A pocket lined with aromatic rings and polar groups poses a mixed chemical problem: a binder must cover the greasy surfaces while supplying partners for the hydrogen-bonding groups it buries. Here the pocket belongs to an ester cyclase from Nitrososphaerota, and the binder is a nanobody that reaches in with its CDR3 loop.

Target: MSQVETNKAVIQRYFEAYNTKNETIFDEIIAPDYIDHGQTAFMGSPGRGVTGAKNDLKNSLDKFDELNHVVEAMIASPAHPDLVGAYWRGSLRPKSTSDTHQSNEKINLSGVSIYRIQNGKMVETWNVIDFPVKQT

Starting nanobody: QVQLVESGGGLVQAGGSLRLSCVVSGSPFGIFAVGWYRQAPGKQRELVAAIKSNGRLVYVDSVKGRFTISKDNAKKTVYLQMNSLKPEDTADYFCNLELISPSSYDVWGQGTQVTVSS

Predicted structure:
């Protein structure tokens, strides 16, 4: 496969890890120095490397009864062979817990992400998320 | 899209109290971890208090017993009640929302200044 096709396959496997709840995929596709630039606050462990990616998945599974994201389109160019842009749609259902009285209403969202892949491994990501607007 | 507006800062004497508010618009509120951070001049921004997505509360040691974080989901508002204020608490205070998922996301407010005089 070309570098572009290999890099797109890494992104599909990243989403597969979440959709199938399989953190062992990250051993194959996440670089040891991986950074998710969507995490600037460090309220928990930042998403660094393979351990960070696995912790992020575990935290998501602790928070959500349903978590499903689908890549709708990917764009890449031979002029920028290490970058892939992706448009995705997703849904989240927060767990209902008596301690927090949180709503368990399903939330649909979408976004655009840019990924850098080097040597078949995800090195960094940037995200912009489009959240639903409530109707009055 | 997502906007955070902090308020409630000001000048207060040591031993006094302030209540900070952060109003969130442009997103569903309940899927976020929420937190308060502070930055004194010449220092790095540091966590003060957070409500994790699972409801657990986190405080930095220097504010435990003095500060209380809370939220009101209906008002999409995060609060920081600051009691027994010390000059060392002087800083800009920033609200943050964070979502960790396949596509992590966070956003910062513009901040509100707290000045504690001795």
């Amino acid at each position: 496969m070309s570098q572009v096709e290999t890099n797109k396959a890494v992104i599909q496997r990243y989403f597969e890890a979440y959709n199938t709840k399989n953190e062992t995929i990250f051993d194959e596709i996440i670089a040891p120095d991986y950074i998710d630039h969507g995490q600037t606050a460090f309220m928990g462990s930042p998403g660094r490397g393979v351990t960070g990616a696995k912790n992020d998945l575990k935290n998501s599974l602790d928070k959500f009864d349903e978590l499903n994201h689908v890549v709708e389109a990917m764009i890449a160019s031979p002029a920028h062979p290490d970058l892939v842009g992706a448009y995705w749609r997703g849904s989240l259902r927060p767990k209902s817990t008596s301690d927090t009285h949180q709503s368990n209403e399903k939330i649909n969202l979408s976004g655009v992400s840019i990924y850098r892949i080097q040597n078949g491994k995800m090195v960094e990501t940037w995200n912009v998320i489009d959240f639903p607007v409530k109707q009055t | 899209q997502v906007q955070l507006v902090e308020s409630g800062g000001g000048l207060v004497q040591a031993g006094g109290s302030l209540r900070l508010s952060c109003v969130v618009s442009g997103s569903p509120f309940g899927i976020f971890a929420v937190g308060w951070y502070r930055q004194a001049p010449g220092k790095q921004r540091e966590l003060v208090a957070a409500i994790k997505s699972n409801g657990r509360l986190v405080y930095v040691d220097s504010v435990k017993g003095r500060f209380t974080i809370s939220k009101d989901n209906a008002k999409k508002t995060v609060y920081l009640q600051m009691n027994s204020l010390k000059p060392e608490d002087t800083a800009d205070y920033f609200c943050n929302l964070e979502l960790i998922s396949p596509s992590s996301y966070d956003v910062w407010g513009q901040g509100t200044q707290v000045t504690v005089s001795s």

All structures and binding effects below are computed predictions, and none is a laboratory measurement. Each mutant changes the nanobody and is compared with the incumbent, the best design so far. Numbering is sequential along each chain and follows no antibody scheme.

## Mutant 1: Ser101Glu

Problem: Ser101 in CDR3 lightly touches the target's Tyr14, Tyr18 and Ser60. What does Ser101Glu do?

Solution: It is expected to reduce affinity greatly, and the starting design stays. No reliable binding arrangement emerges. A long, charged side chain probably lacks room or a compensating charge in the pocket.

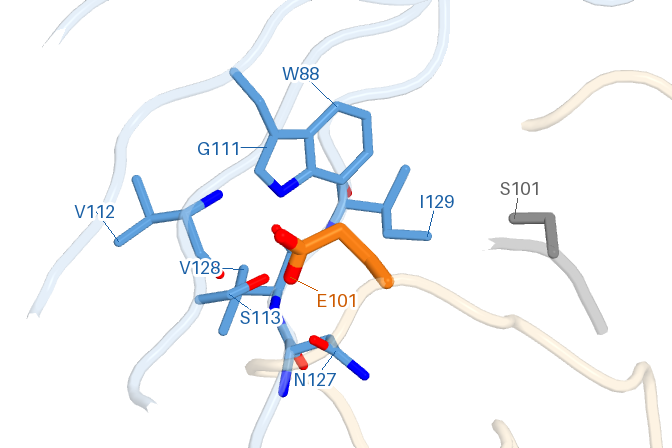
Ser101Glu overlaid on the incumbent's pose, with the old side chain gray, the new one orange, and target residues including Trp88, Ser113 and Asn127 blue. The close-ups each come from a single predicted structure, whose polar contacts are dashed; the description keeps to bonds found in a majority of the models.

## Mutant 2: Tyr105Arg

Problem: Tyr105 in CDR3 rests against the target's Ile129 and Phe131. How does Tyr105Arg fare?

Solution: The mutant comes out far behind in the prediction and cannot be placed with confidence. Arginine's charged tip is likely a poor match for this hydrophobic patch.

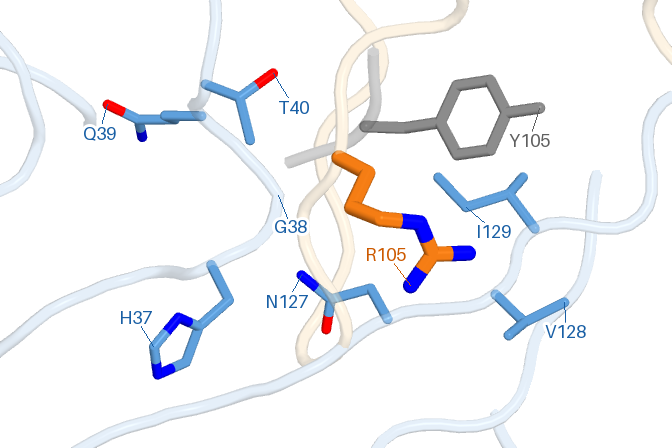
Tyr105Arg overlaid on the incumbent's pose, with target Gly38, Gln39 and Ile129.

## Mutant 3: Ile100Val

Problem: Ile100 in CDR3 lies against target Asp56, and its backbone hydrogen-bonds to target Ser60. Does Ile100Val matter?

Solution: Predicted affinity is about the same, so isoleucine stays. Valine preserves these contacts, suggesting that isoleucine's extra carbon contributes little.

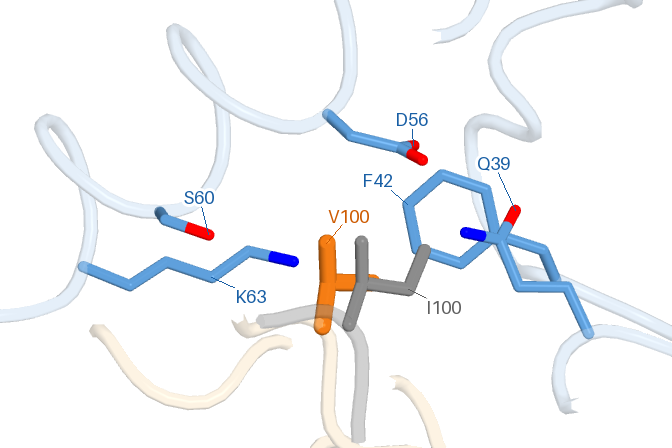
Ile100Val with target Asp56, Ser60 and Lys63.

## Mutant 4: Gly55Ser

Problem: Gly55 in CDR2 grazes the target's Thr100. What follows from Gly55Ser?

Solution: This mutant is predicted to bind more tightly and becomes the incumbent. The serine only brushes target Thr97. Elsewhere, binder Asn73 meets target Thr100, while binder Ser53 loses a backbone hydrogen bond to target Gln102. These contacts do not clearly explain the gain.

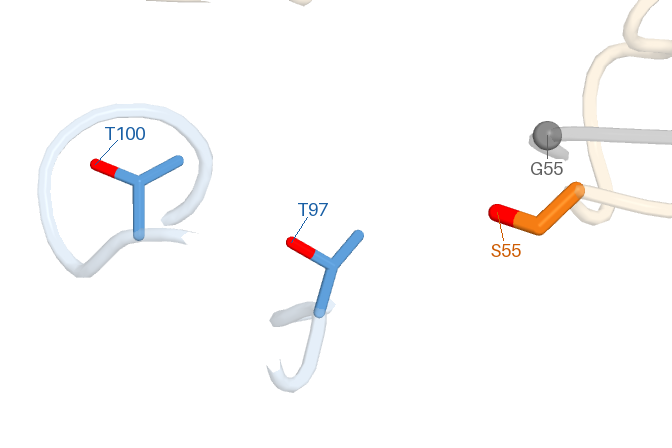
Gly55Ser with target Thr97 and Thr100.

## Mutant 5: Tyr105Leu

Problem: In this incumbent, Tyr105 covers target Ile129 and Phe131 and shares a backbone hydrogen bond with target Gly38. How does Tyr105Leu compare?

Solution: It comes out about level in the prediction, and tyrosine is retained. Leucine loses the backbone bond but covers the same hydrophobic residues, so an aromatic ring appears dispensable.

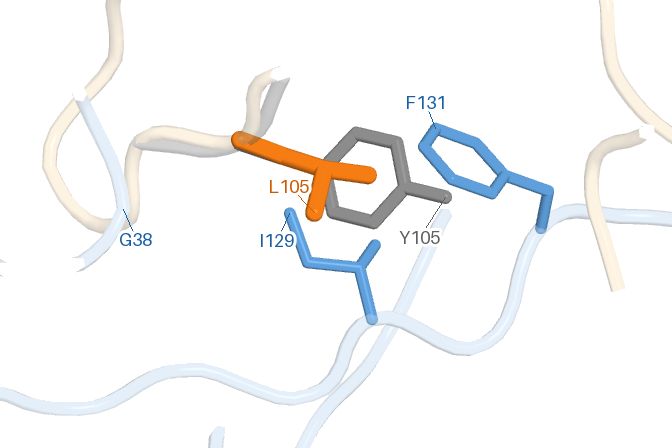
Tyr105Leu with target Gly38, Ile129 and Phe131.

## Mutant 6: Ile100Glu

Problem: Ile100 now contacts the target's Gln39, Asp56 and Asn59, with its backbone bonded to target Ser60. What is the effect of Ile100Glu?

Solution: The change is expected to reduce affinity and is dropped. Glutamate hydrogen-bonds to target Gln39 and Asn59 and forms a salt bridge with target Lys63, but it also sits near the target's negative Asp56. Repulsion and the cost of shedding water may outweigh the new bonds.

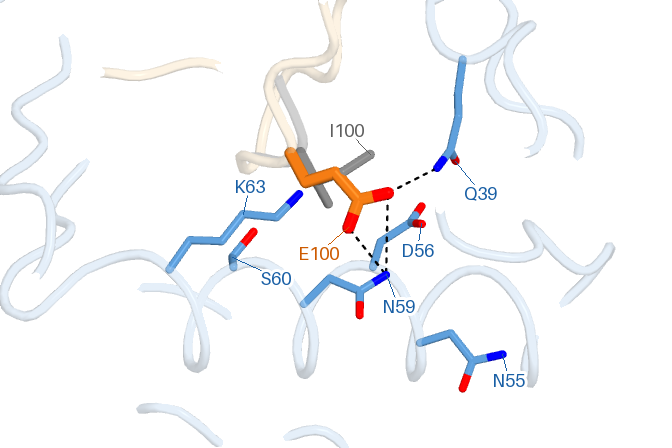
Ile100Glu with target Gln39, Asp56, Asn59 and Lys63.

## Mutant 7: Pro102Tyr

Problem: Pro102 in CDR3 nestles among the target's Phe15, Tyr18, Leu67 and His69, its backbone hydrogen-bonded to target Tyr14. What happens with Pro102Tyr?

Solution: The mutant is predicted to bind far more weakly, and no credible complex is found. Proline is compact and restrains the loop, whereas tyrosine probably overfills this recess and removes that restraint.

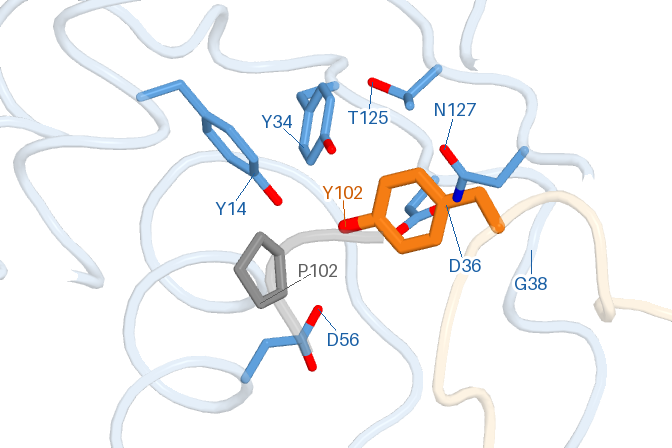
Pro102Tyr overlaid on the incumbent's pose, with target Tyr14, Asp36 and Asn127.

## Mutant 8: Tyr105Thr

Problem: Tyr105Thr puts a small polar residue where tyrosine meets target Gly38, Ile129 and Phe131. Where does it rank?

Solution: It falls far behind in the prediction. Threonine touches target Ile129 and hydrogen-bonds to the backbone of target Asn127, but loses Gly38 and Phe131. The nanobody shifts, and its Ile31 leaves target Ile107 and Phe131. Together with the arginine and leucine results, this suggests a need for hydrophobic bulk.

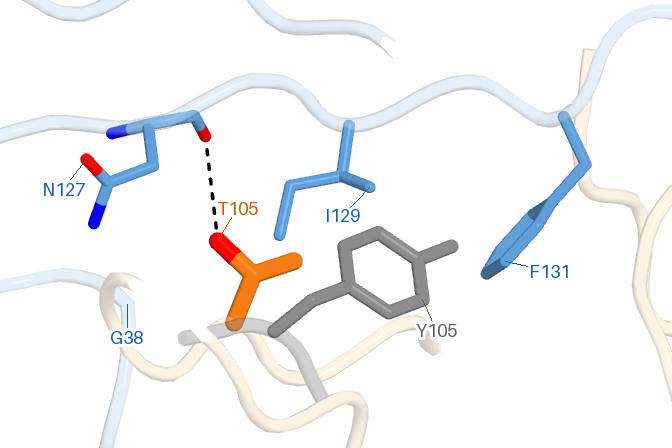
Tyr105Thr with target Gly38, Asn127, Ile129 and Phe131.

## Mutant 9: Leu99Phe

Problem: Leu99 in CDR3 sits against the target's Phe64, Leu92 and Phe131. What does Leu99Phe bring?

Solution: Weaker binding is predicted, so leucine stays. Phenylalanine keeps those neighbors and adds target Leu109 and Ile129, while binder Ile31 loses target Ile107. The larger ring may disturb the surrounding fit despite touching more surface.

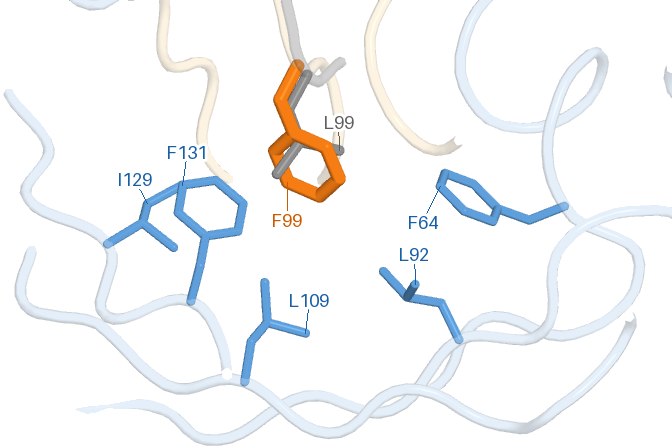
Leu99Phe with target Phe64, Leu92, Leu109, Ile129 and Phe131.

## Mutant 10: Ala33Leu

Problem: Ala33 in CDR1 makes glancing contact with target Met43. How does Ala33Leu fare?

Solution: It is expected to enhance affinity and joins Gly55Ser in the incumbent. Leucine reaches target Lys63, while binder Ser53 trades that lysine for a hydrogen bond with target Asn59. Covering the hydrocarbon part of the lysine plausibly helps, as may the new bond.

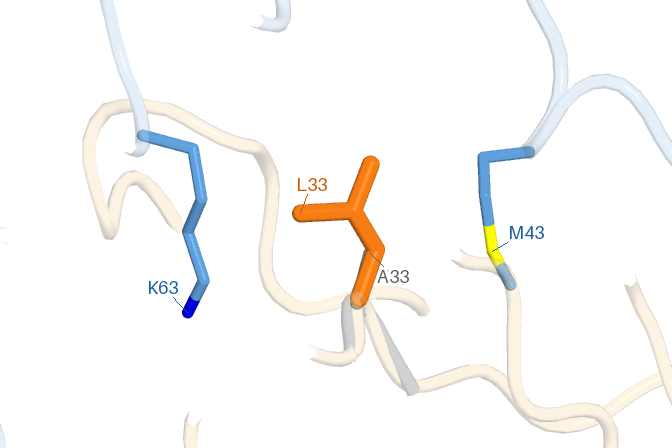
Ala33Leu with target Met43 and Lys63.

## Mutant 11: Pro102Tyr

Problem: With Leu33 in the binder, Pro102 still meets the target's Tyr14, Phe15, Tyr18, Leu67 and His69. What does Pro102Tyr do in this background?

Solution: Again it comes out far behind in the prediction, without a dependable placement. The CDR1 change apparently does nothing to make room for tyrosine here.

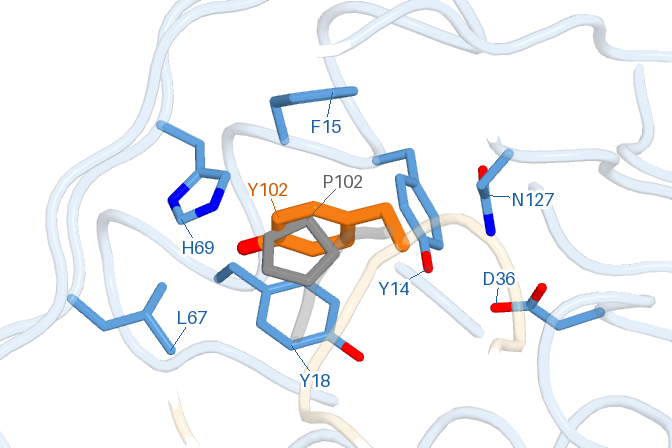
Pro102Tyr overlaid on the incumbent's pose, with target Phe15, Tyr18, Leu67 and His69.

## Mutant 12: Phe32Tyr

Problem: Phe32 in CDR1 leans on target Phe131. What comes of adding a hydroxyl through Phe32Tyr?

Solution: Predicted affinity drops sharply. Tyrosine gains a backbone hydrogen bond to target Lys63 but loses Phe131, and binder Ser27 and Pro28 lose target Phe131 and Pro132, respectively. Accommodating the hydroxyl may pull CDR1 off this hydrophobic surface.

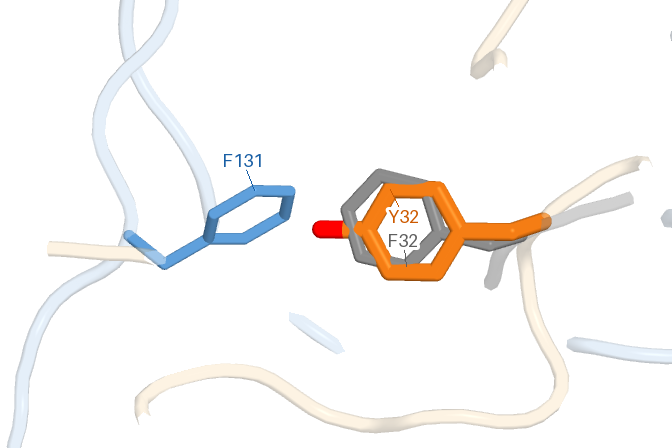
Phe32Tyr with target Phe131.

## Mutant 13: Tyr105Phe

Problem: Tyr105Phe removes the hydroxyl from the residue that meets target Gly38, Ile129 and Phe131. What is the result?

Solution: Expected affinity is essentially unchanged, and the incumbent stands. Like leucine, phenylalanine loses the backbone bond to Gly38 but still covers Ile129 and Phe131. Nonpolar bulk seems to matter more than the hydroxyl.

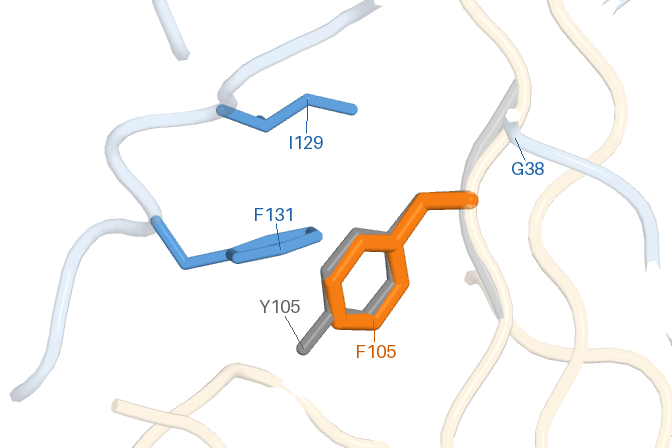
Tyr105Phe with target Gly38, Ile129 and Phe131.

## Mutant 14: Ser53His

Problem: Ser53 in CDR2 touches and hydrogen-bonds to target Asn59. How does Ser53His compare?

Solution: This mutant is predicted to bind more weakly and is set aside. Histidine contacts target Asn59, Asp62 and Lys63 without keeping the hydrogen bond, and binder Leu33 loses its contact with Lys63. The ring may compete with the leucine for that surface.

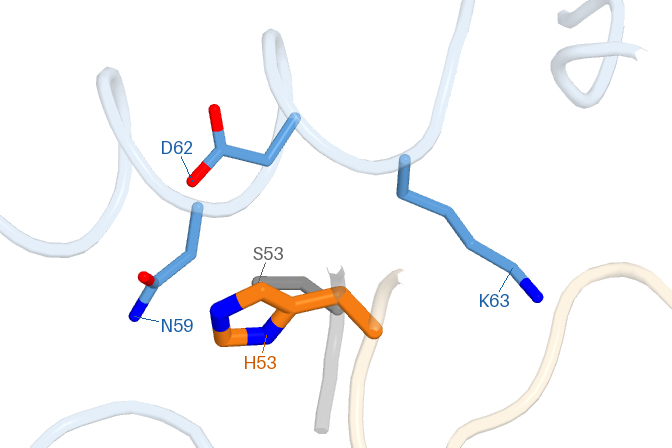
Ser53His with target Asn59, Asp62 and Lys63.

## Mutant 15: Leu99Asn

Problem: Leu99 now lies against target Phe64 and Phe131. What follows from Leu99Asn?

Solution: A large loss of affinity is expected, and no trustworthy complex emerges. Asparagine is close to leucine in size, so the likely cost is placing a polar amide among hydrophobic rings.

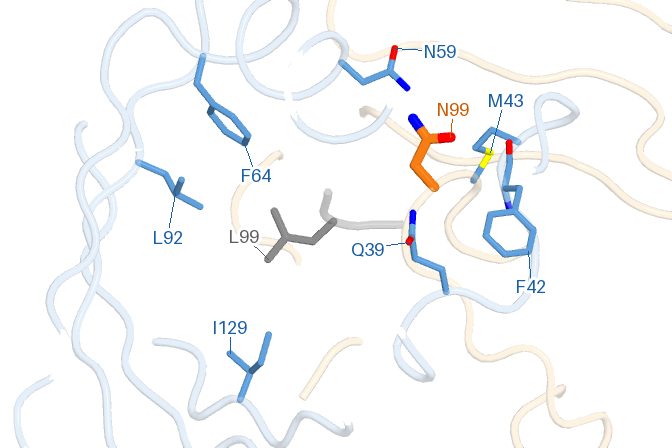
Leu99Asn overlaid on the incumbent's pose, with target Phe64, Leu92 and Ile129.

## Mutant 16: Lys52Trp

Problem: Lys52 in CDR2 skims the target's Met43 and Ser45. What does Lys52Trp do?

Solution: The prediction puts it far behind, with the nanobody's position uncertain. Lysine's sparse contacts do not explain this, although a rigid indole might not fit where a flexible chain does.

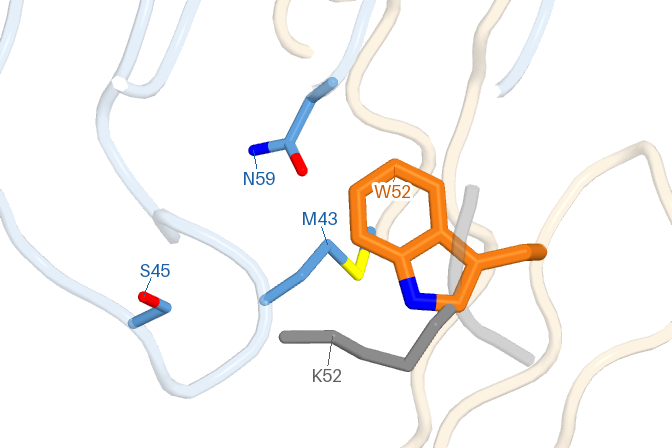
Lys52Trp overlaid on the incumbent's pose, with target Met43, Ser45 and Asn59.

## Mutant 17: Leu97Gly

Problem: Leu97, at the base of CDR3, only just reaches target Met43. What happens with Leu97Gly?

Solution: Much weaker binding is predicted, with no convincing bound arrangement. So little target contact cannot readily account for that. Leucine may instead support the shape of CDR3, which glycine would loosen.

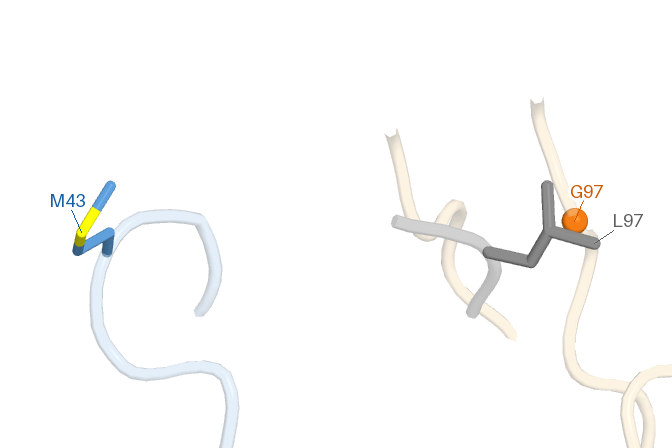
Leu97Gly with target Met43.

## Mutant 18: Ser104Thr

Problem: Ser104 in CDR3 touches target Gln39 and hydrogen-bonds to target Asp36 and, through its backbone, target Asn127. How does Ser104Thr fare?

Solution: The prediction is roughly a tie, and serine stays. Threonine keeps these interactions and adds packing against Asp36. The shared hydroxyl probably does the same job in either residue.

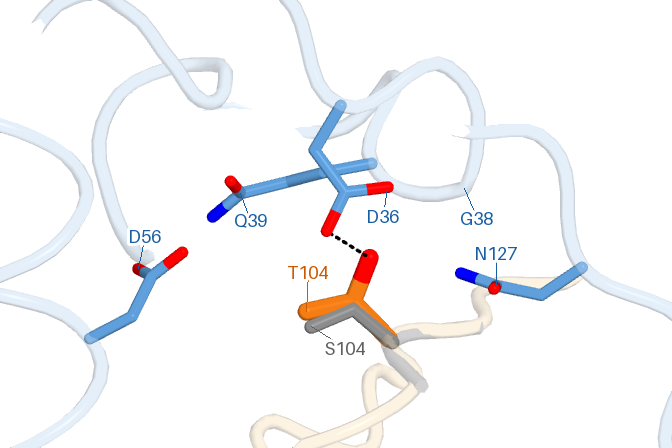
Ser104Thr with target Asp36, Gln39 and Asn127.

## What the predictions favor

The best design is Ala33Leu/Gly55Ser. It comes out far ahead of the start in the prediction, although confidence in its modelled interface is only moderate.

Final nanobody: QVQLVESGGGLVQAGGSLRLSCVVSGSPFGIFLVGWYRQAPGKQRELVAAIKSNSRLVYVDSVKGRFTISKDNAKKTVYLQMNSLKPEDTADYFCNLELISPSSYDVWGQGTQVTVSS

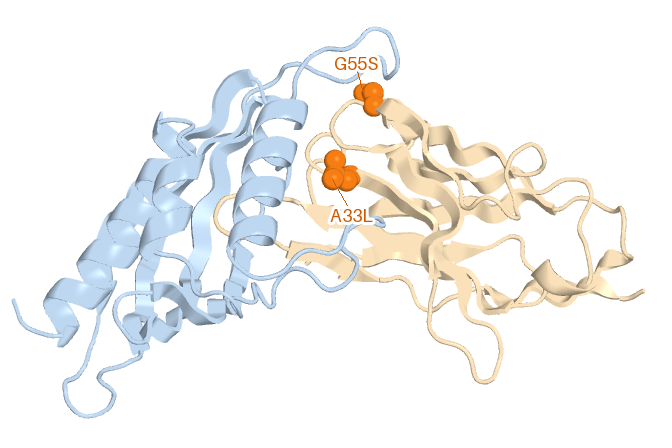
The final complex, with the target pale blue, the binder pale orange and the Ala33Leu/Gly55Ser side chains as orange spheres.

The binder's CDR3 carries the modelled interface, yet the gains come at the edge, from Leu33 beside target Lys63 and, for unclear reasons, Ser55. Within CDR3, the predictions favor leucine at 99, isoleucine or valine at 100, serine at 101, proline at 102, and tyrosine, phenylalanine or leucine at 105. Serine or threonine at 104 supplies a hydroxyl for target Asp36. Outside that loop, they favor Phe32 against target Phe131 and Ser53 bonded to target Asn59. Binder Ser103, Asp106 and Trp108 also form hydrogen bonds, but their importance is untested.

The predictions disfavor glutamate at binder positions 100 and 101, arginine or threonine at 105, added polarity at 32 and 99, bulky rings at 52, 53, 99 and 102, and glycine at 97. Overall, they favor a compact loop in the pocket, well-fitted nonpolar side chains around target Phe131, and modest additions at the rim.